# Shaping a minibinder against a DjlA domain protein

The starting design is a 90-residue minibinder that rests two helices against its target, a co-chaperone DjlA N-terminal domain-containing protein from Bacteroidales. Every structure and outcome here comes from computational prediction, and binding has not been measured.

Target sequence: MNVILSKQEKYAIVSVLIKIMEADGIIDPHEVEFLDGVLVDLNISEQEMEIIQEYDLGQDIAIIKQLSNEKMNAAKELFIKMAKCDGYADPRELQIISSLA

Starting design: SGEFNPLIIRFEAENVVREFERLKAHAESGSGELTNAEFVERARHLQRKAKSLLAVAIGRAPDAPEVKAMQRTFAEIDRQLTVLIRQMQQ

On binder helix 1, Leu7, Ile8 and Phe11 cover a hydrophobic surface that includes target Ile18, Met21, Val32, Leu35, Leu39 and Met49. On helix 2, His45, Arg48, Lys49 and Ser52 follow the target loop from Asp24 to Ile27.

Each round alters the baseline, meaning the best design so far. Residues belong to the binder unless marked as the target's.

## The hydrophobic surface and the neighbouring loop

What do Glu12Ile, Arg48Gln and Leu53Phe do together? Predicted affinity falls sharply. Ile12 removes a repulsion with target Glu22 but only grazes the surface that Glu12 covers. Gln48 gives up a hydrogen bond to the target Asp24 backbone, while Phe53 still meets target Ile27. Looser packing along helix 1 may outweigh the electrostatic relief.

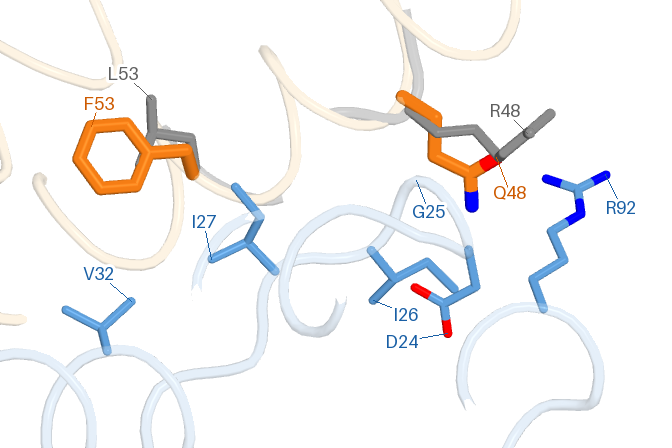
Arg48Gln and Leu53Phe near target Asp24 to Ile27, with old side chains gray, new ones orange and target residues blue. Dashes in these pictures mark polar contacts in a single prediction; the text follows the consensus of the predictions, so the two can differ.

How does helix 1 take Arg10Asn, Phe11Met and Asn15Tyr? The design scores far below the baseline. Asn10 loses the salt bridge to target Glu46, and Tyr15 finds no lasting partner. Met11 reaches the same residues as phenylalanine, though a flexible chain may cover them less well than a ring.

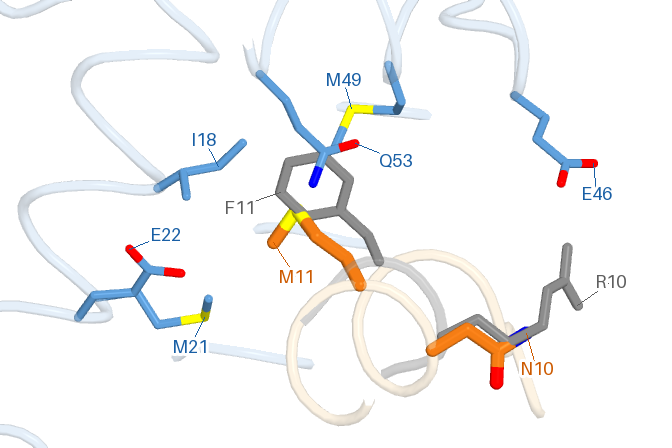
Phe11Met and Arg10Asn with target Ile18, Glu46, Met49 and Gln53.

What follows from Ile8Tyr and Ser52Phe? The modelled interface deteriorates greatly. The binder cannot be placed reliably, so its new contacts are unknown. Ile8 normally nestles among target Met21, Val32, Leu35 and Leu39, and Ser52 lies against the target loop. Either site may lack room for a ring.

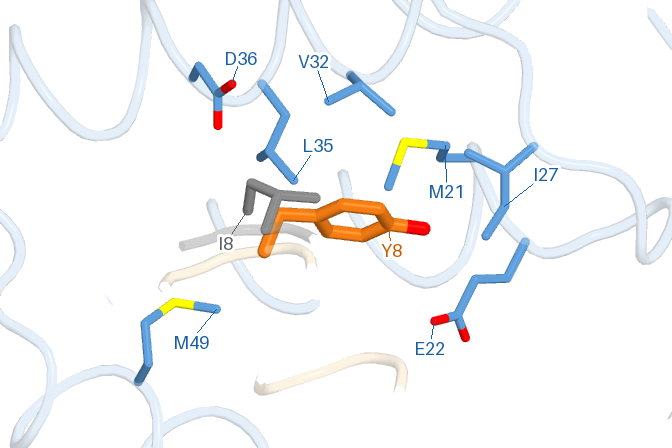
Ile8Tyr with target Met21, Val32 and Leu35.

Where do Glu14Arg and His45Phe lead? Predicted binding is stronger, and both enter the baseline. Glu14 has no stable partner, whereas Arg14 forms salt bridges with target Glu46 and Glu50. Phe45 trades histidine's backbone hydrogen bonds for packing over target Ala23, Asp24 and Gly25. Charge matching, a flat ring against the loop, or both could be responsible.

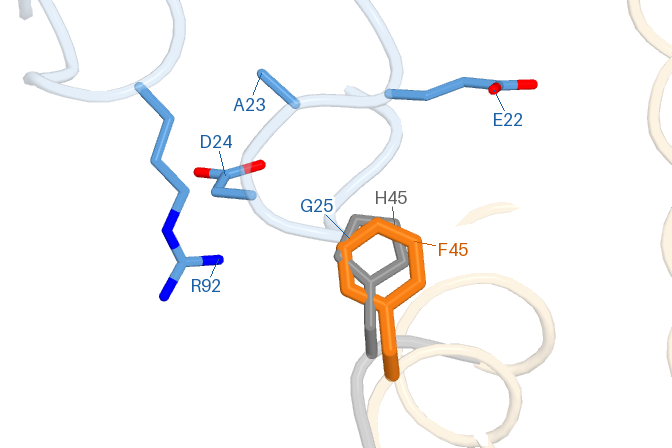
His45Phe beside target Ala23, Asp24 and Gly25.

What is the effect of Leu7Arg, Arg18Asp and Arg48His? They are predicted to impair binding severely. Arg7 hydrogen-bonds to the target Ile44 backbone but leaves target Leu39 and Met49. Asp18 loses the salt bridge to target Glu50, bringing negative charge to an acidic region, and His48 only brushes the loop. Lost packing and mismatched charge are plausible costs.

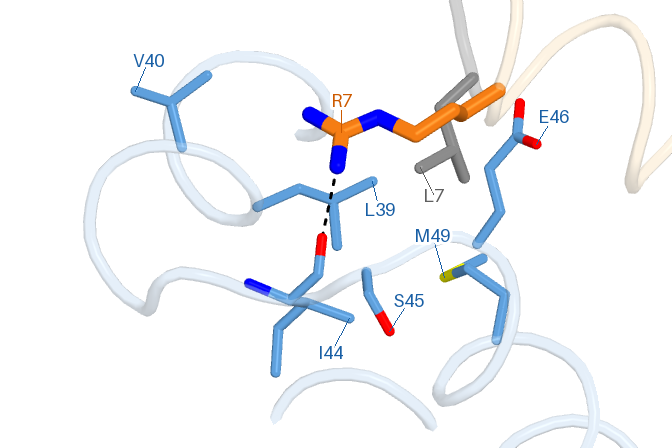
Leu7Arg among target Leu39, Ile44, Glu46 and Met49.

How do Phe11Ile and Leu53Ile compare with the baseline? They score far below it. Ile53 keeps leucine's contact with target Ile27, but Ile11 no longer reaches target Ile18, and Arg18 loses its hydrogen bond to target Gln53. This suggests that position 11 benefits from a broad ring.

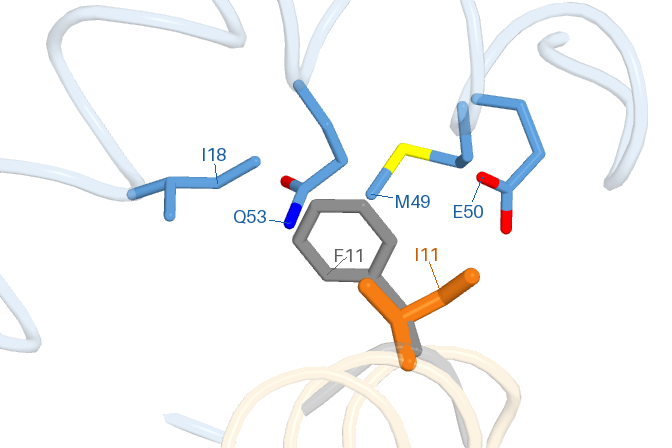
Phe11Ile with target Ile18, Met49 and Gln53.

## Around target Glu22 and Gly25

What happens with Lys49Arg and Ser52His? Predicted binding is much weaker. Arg49 preserves lysine's contacts, including the salt bridge to target Glu22. His52 still lies against the loop but lacks serine's hydrogen bond to the target Ile27 backbone, so losing that small hydroxyl is the likelier cause.

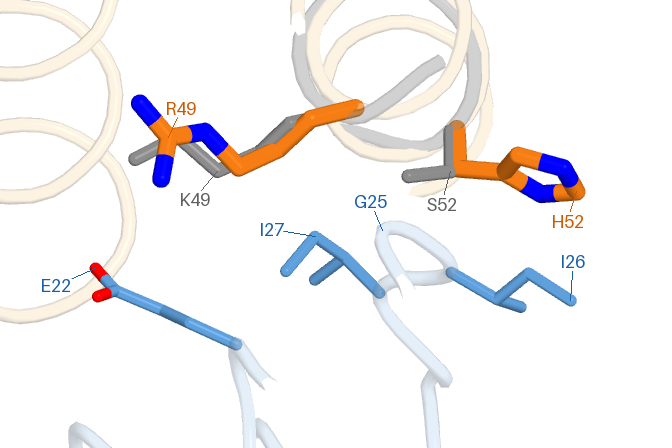
Lys49Arg and Ser52His beside target Glu22, Ile26 and Ile27.

How does the design respond to Glu12Met with Arg48Gln? Predicted affinity falls. Met12 removes the repulsion with target Glu22 and adds packing against target Ile27. Gln48 removes the repulsion with target Arg92 and hydrogen-bonds to the target Asp24 backbone. These seemingly helpful contacts do not explain the result.

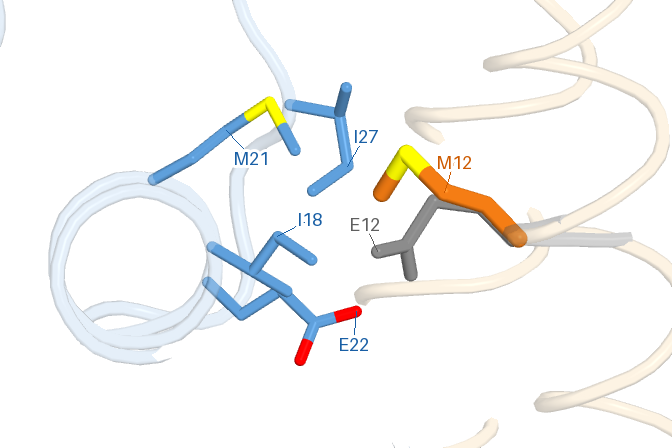
Glu12Met with target Met21, Glu22 and Ile27.

What comes of Ile9Leu and Lys49Ala? The modelled interface deteriorates markedly. Position 9 touches target Val32 either way. Ala49 retains the backbone hydrogen bond to target Gly25 but reaches neither target Glu22 nor Ile27, which suggests that a methyl group is too short here.

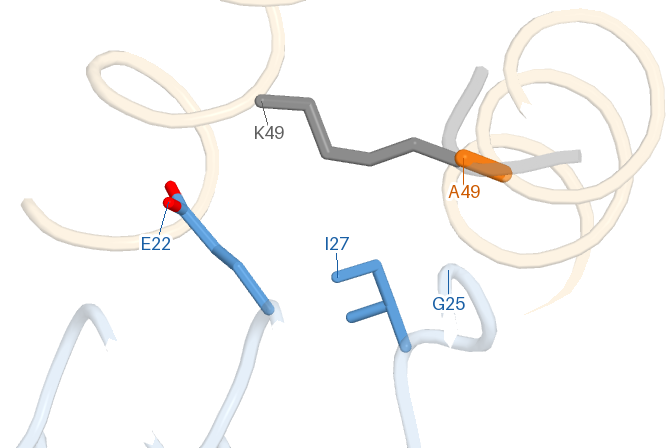
Lys49Ala with target Glu22, Gly25 and Ile27.

And Phe45Leu with Lys49Ile? This pair scores far below the baseline. Ile49 keeps the packing against target Ile27 but cannot form the salt bridge to target Glu22. Leu45 touches only target Gly25, leaving the rest of the ring's footprint uncovered. Either loss could contribute.

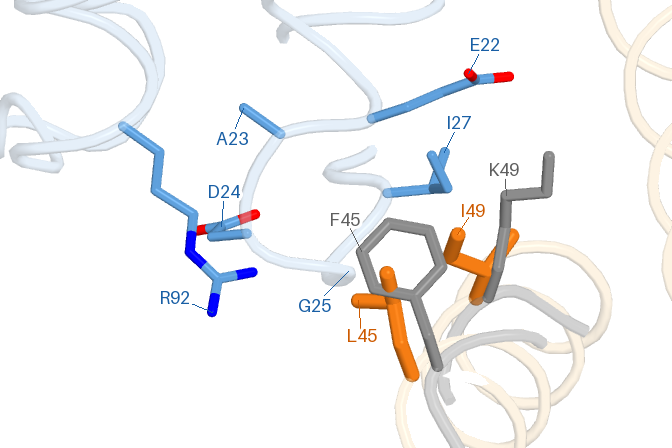
Lys49Ile and Phe45Leu near target Glu22 to Gly25 and Ile27.

What do Arg44Glu, Phe45Arg and Ser52Ala bring? Predicted affinity falls steeply. Position 44 has no lasting target contact before or after. Arg45 lets go of target Ala23 and Asp24, and Ala52 loses both target Ile26 and the hydrogen bond to target Ile27. The hold on the loop probably loosens at both ends.

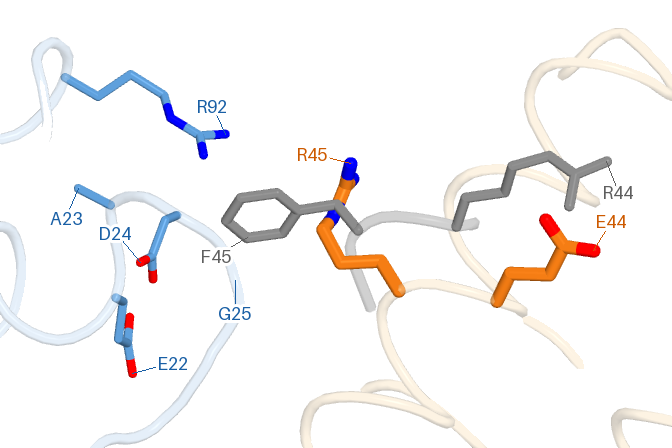
Phe45Arg and Arg44Glu with target Ala23, Asp24, Gly25 and Arg92.

How do Phe45Met and Arg48Leu fare? They are predicted to impair binding. Leu48 ends the repulsion with target Arg92, but both new side chains merely skim the loop. As with leucine at position 45, hydrophobicity alone seems a poor substitute for phenylalanine's flat face.

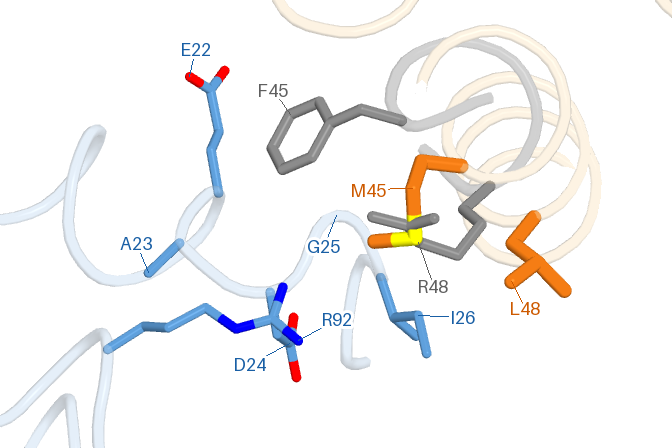
Phe45Met and Arg48Leu near target Asp24, Gly25 and Arg92.

What changes with Asn15Lys and Leu46Asn? The modelled interface improves, and both replacements join the baseline. Asn15 only grazes target Gln53, whereas Lys15 hydrogen-bonds to it and forms a salt bridge with target Glu22. Position 46 stays clear of the target, so lysine's reach and charge are the likelier explanation, although neither replacement is tested alone.

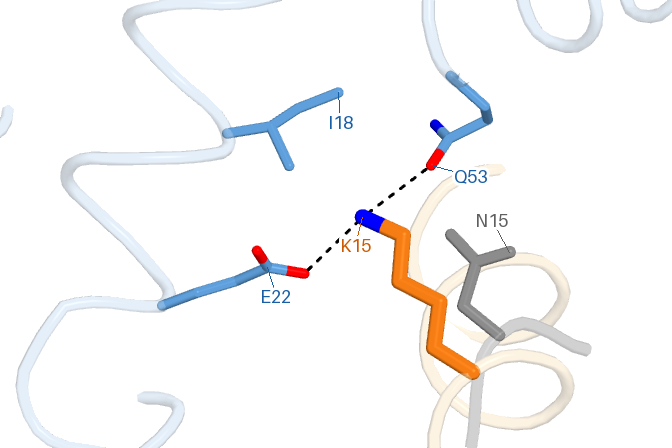
Asn15Lys with target Ile18, Glu22 and Gln53.

## The binder's N-terminal region and loop-facing helix

What results from Phe4Asn and Lys49Leu? Predicted binding is weaker. Neither residue at position 4 engages the target steadily. Leu49 lies against target Gly25 and Ile27 but gives up the salt bridge to target Glu22, and Lys15 loses its hydrogen bond to target Gln53. These polar losses may go uncompensated.

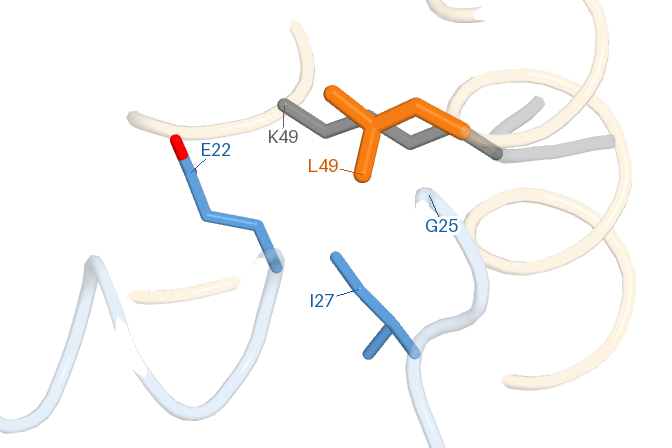
Lys49Leu with target Glu22, Gly25 and Ile27.

What if Lys49Leu comes with Asn5Ile and Pro6Asp? Predicted affinity rises, and all three are carried forward. Leu49 behaves as in the previous round, but Ile5, unlike asparagine, packs against target Val32 and Asp36. Glu3 and Phe4 now offer backbone hydrogen bonds to target Asp36.

Position 6 still has no stable partner, though removing proline may let the start of the helix settle differently. The contrast between these rounds points to the N-terminal pair as the source of the gain.

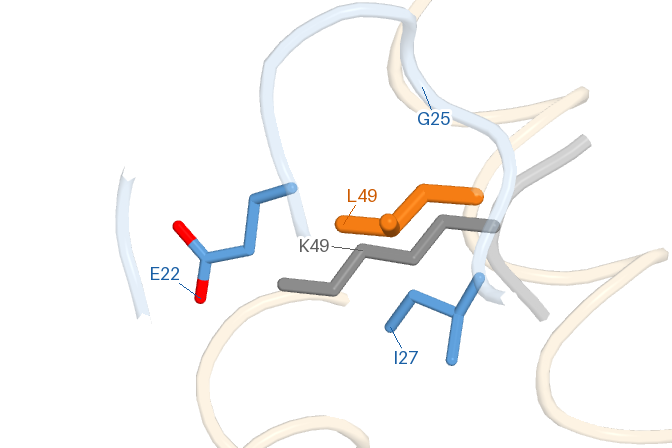
Lys49Leu in this combination, beside target Glu22, Gly25 and Ile27.

How do Glu3Arg, Phe4Gly and Arg14Tyr affect the design? It scores far below the baseline. The backbone hydrogen bonds to target Asp36 vanish, along with Phe4's packing against target Leu39, Val40 and Ile44. Ile5 also disengages, and Tyr14 loses the salt bridge to target Glu50. Flexible glycine may fray the helix end.

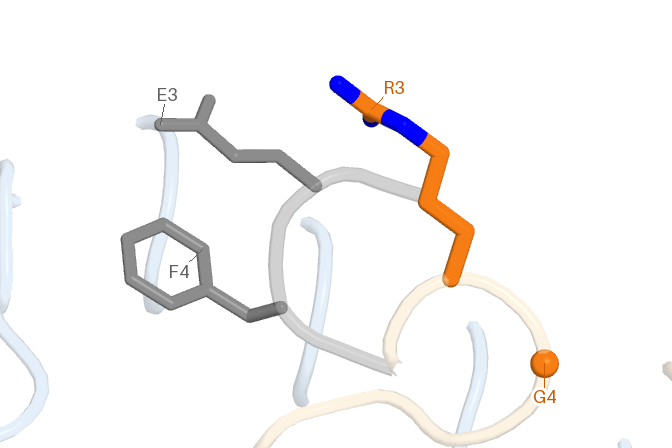
Phe4Gly and Glu3Arg, with the old binder overlaid on the new pose and no target residue near enough to draw.

What about Gly2Leu, Lys15Ile and Leu49Glu? Predicted binding is far weaker. Leu2 loses only a faint touch on target Asp36. Ile15 forfeits the polar bonds to target Glu22 and Gln53, while Glu49 keeps its loop contacts but sets a negative charge beside target Glu22. Poorer charge matching is a likely cause.

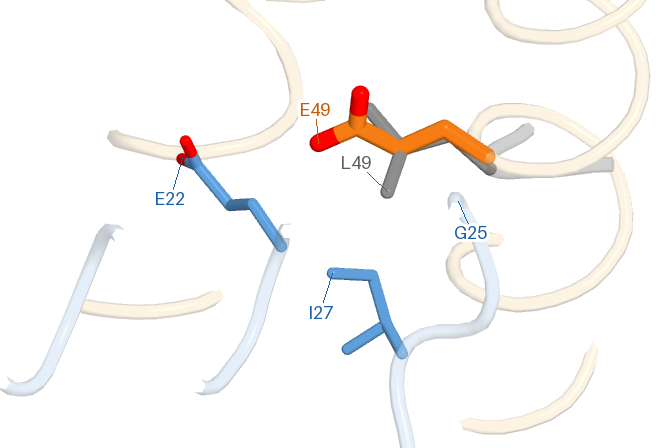
Leu49Glu with target Glu22, Gly25 and Ile27.

Where do Ile8Val and Ser52Thr leave the design? The modelled interface deteriorates. Thr52 preserves serine's packing and hydrogen bond. The shorter Val8 gains target Met21 but loses target Asp36 and Leu39, and the N-terminal backbone bonds to target Asp36 disappear. Isoleucine may help seat this end of the helix.

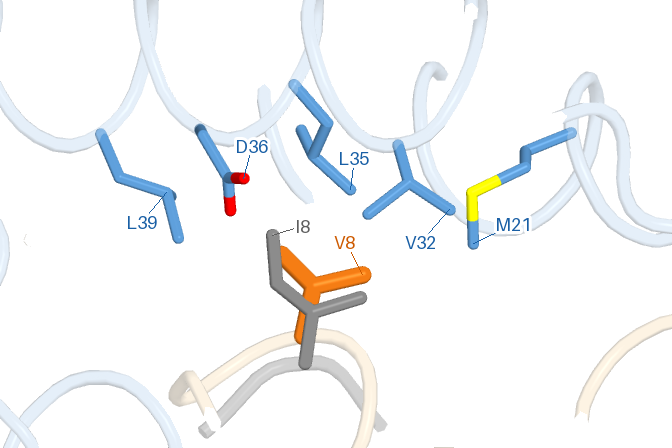
Ile8Val among target Met21, Val32, Leu35, Asp36 and Leu39.

## The whole interface

The best design carries Asn5Ile, Pro6Asp, Glu14Arg, Asn15Lys, His45Phe, Leu46Asn and Lys49Leu. It scores far above the start, and its interface is predicted with confidence.

Final design: SGEFIDLIIRFEARKVVREFERLKAHAESGSGELTNAEFVERARFNQRLAKSLLAVAIGRAPDAPEVKAMQRTFAEIDRQLTVLIRQMQQ

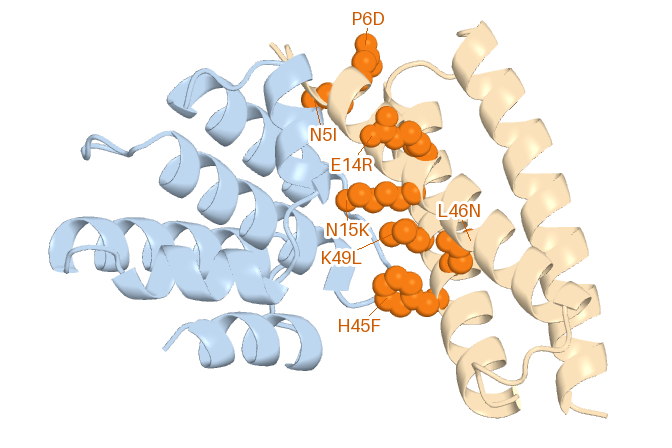
The final complex, with the target pale blue, the binder pale orange and side chains that differ from the start as orange spheres.

On helix 1, the predictions favor hydrophobic packing through Phe4, Ile5, Leu7, Ile8 and Phe11, with the N-terminal backbone bonded to target Asp36. Alongside, they favor long, positive side chains: Arg10, Arg14 and Lys15 pair with target Glu46, Glu50 and Glu22, respectively.

Against the target loop, they favor a flat hydrophobic ring at position 45 and a small, hydrogen-bonding serine at 52. Position 49 accepts lysine or, with the remodelled N-terminus, leucine, both of which reach target Ile27.

Because every round combines replacements, the warnings about single positions are inferences. The predictions argue against enlarging or shortening Ile8, removing the rings at 4, 11 or 45, adding bulk at 52, and placing acidic side chains at 18 or 49, near the target's glutamates.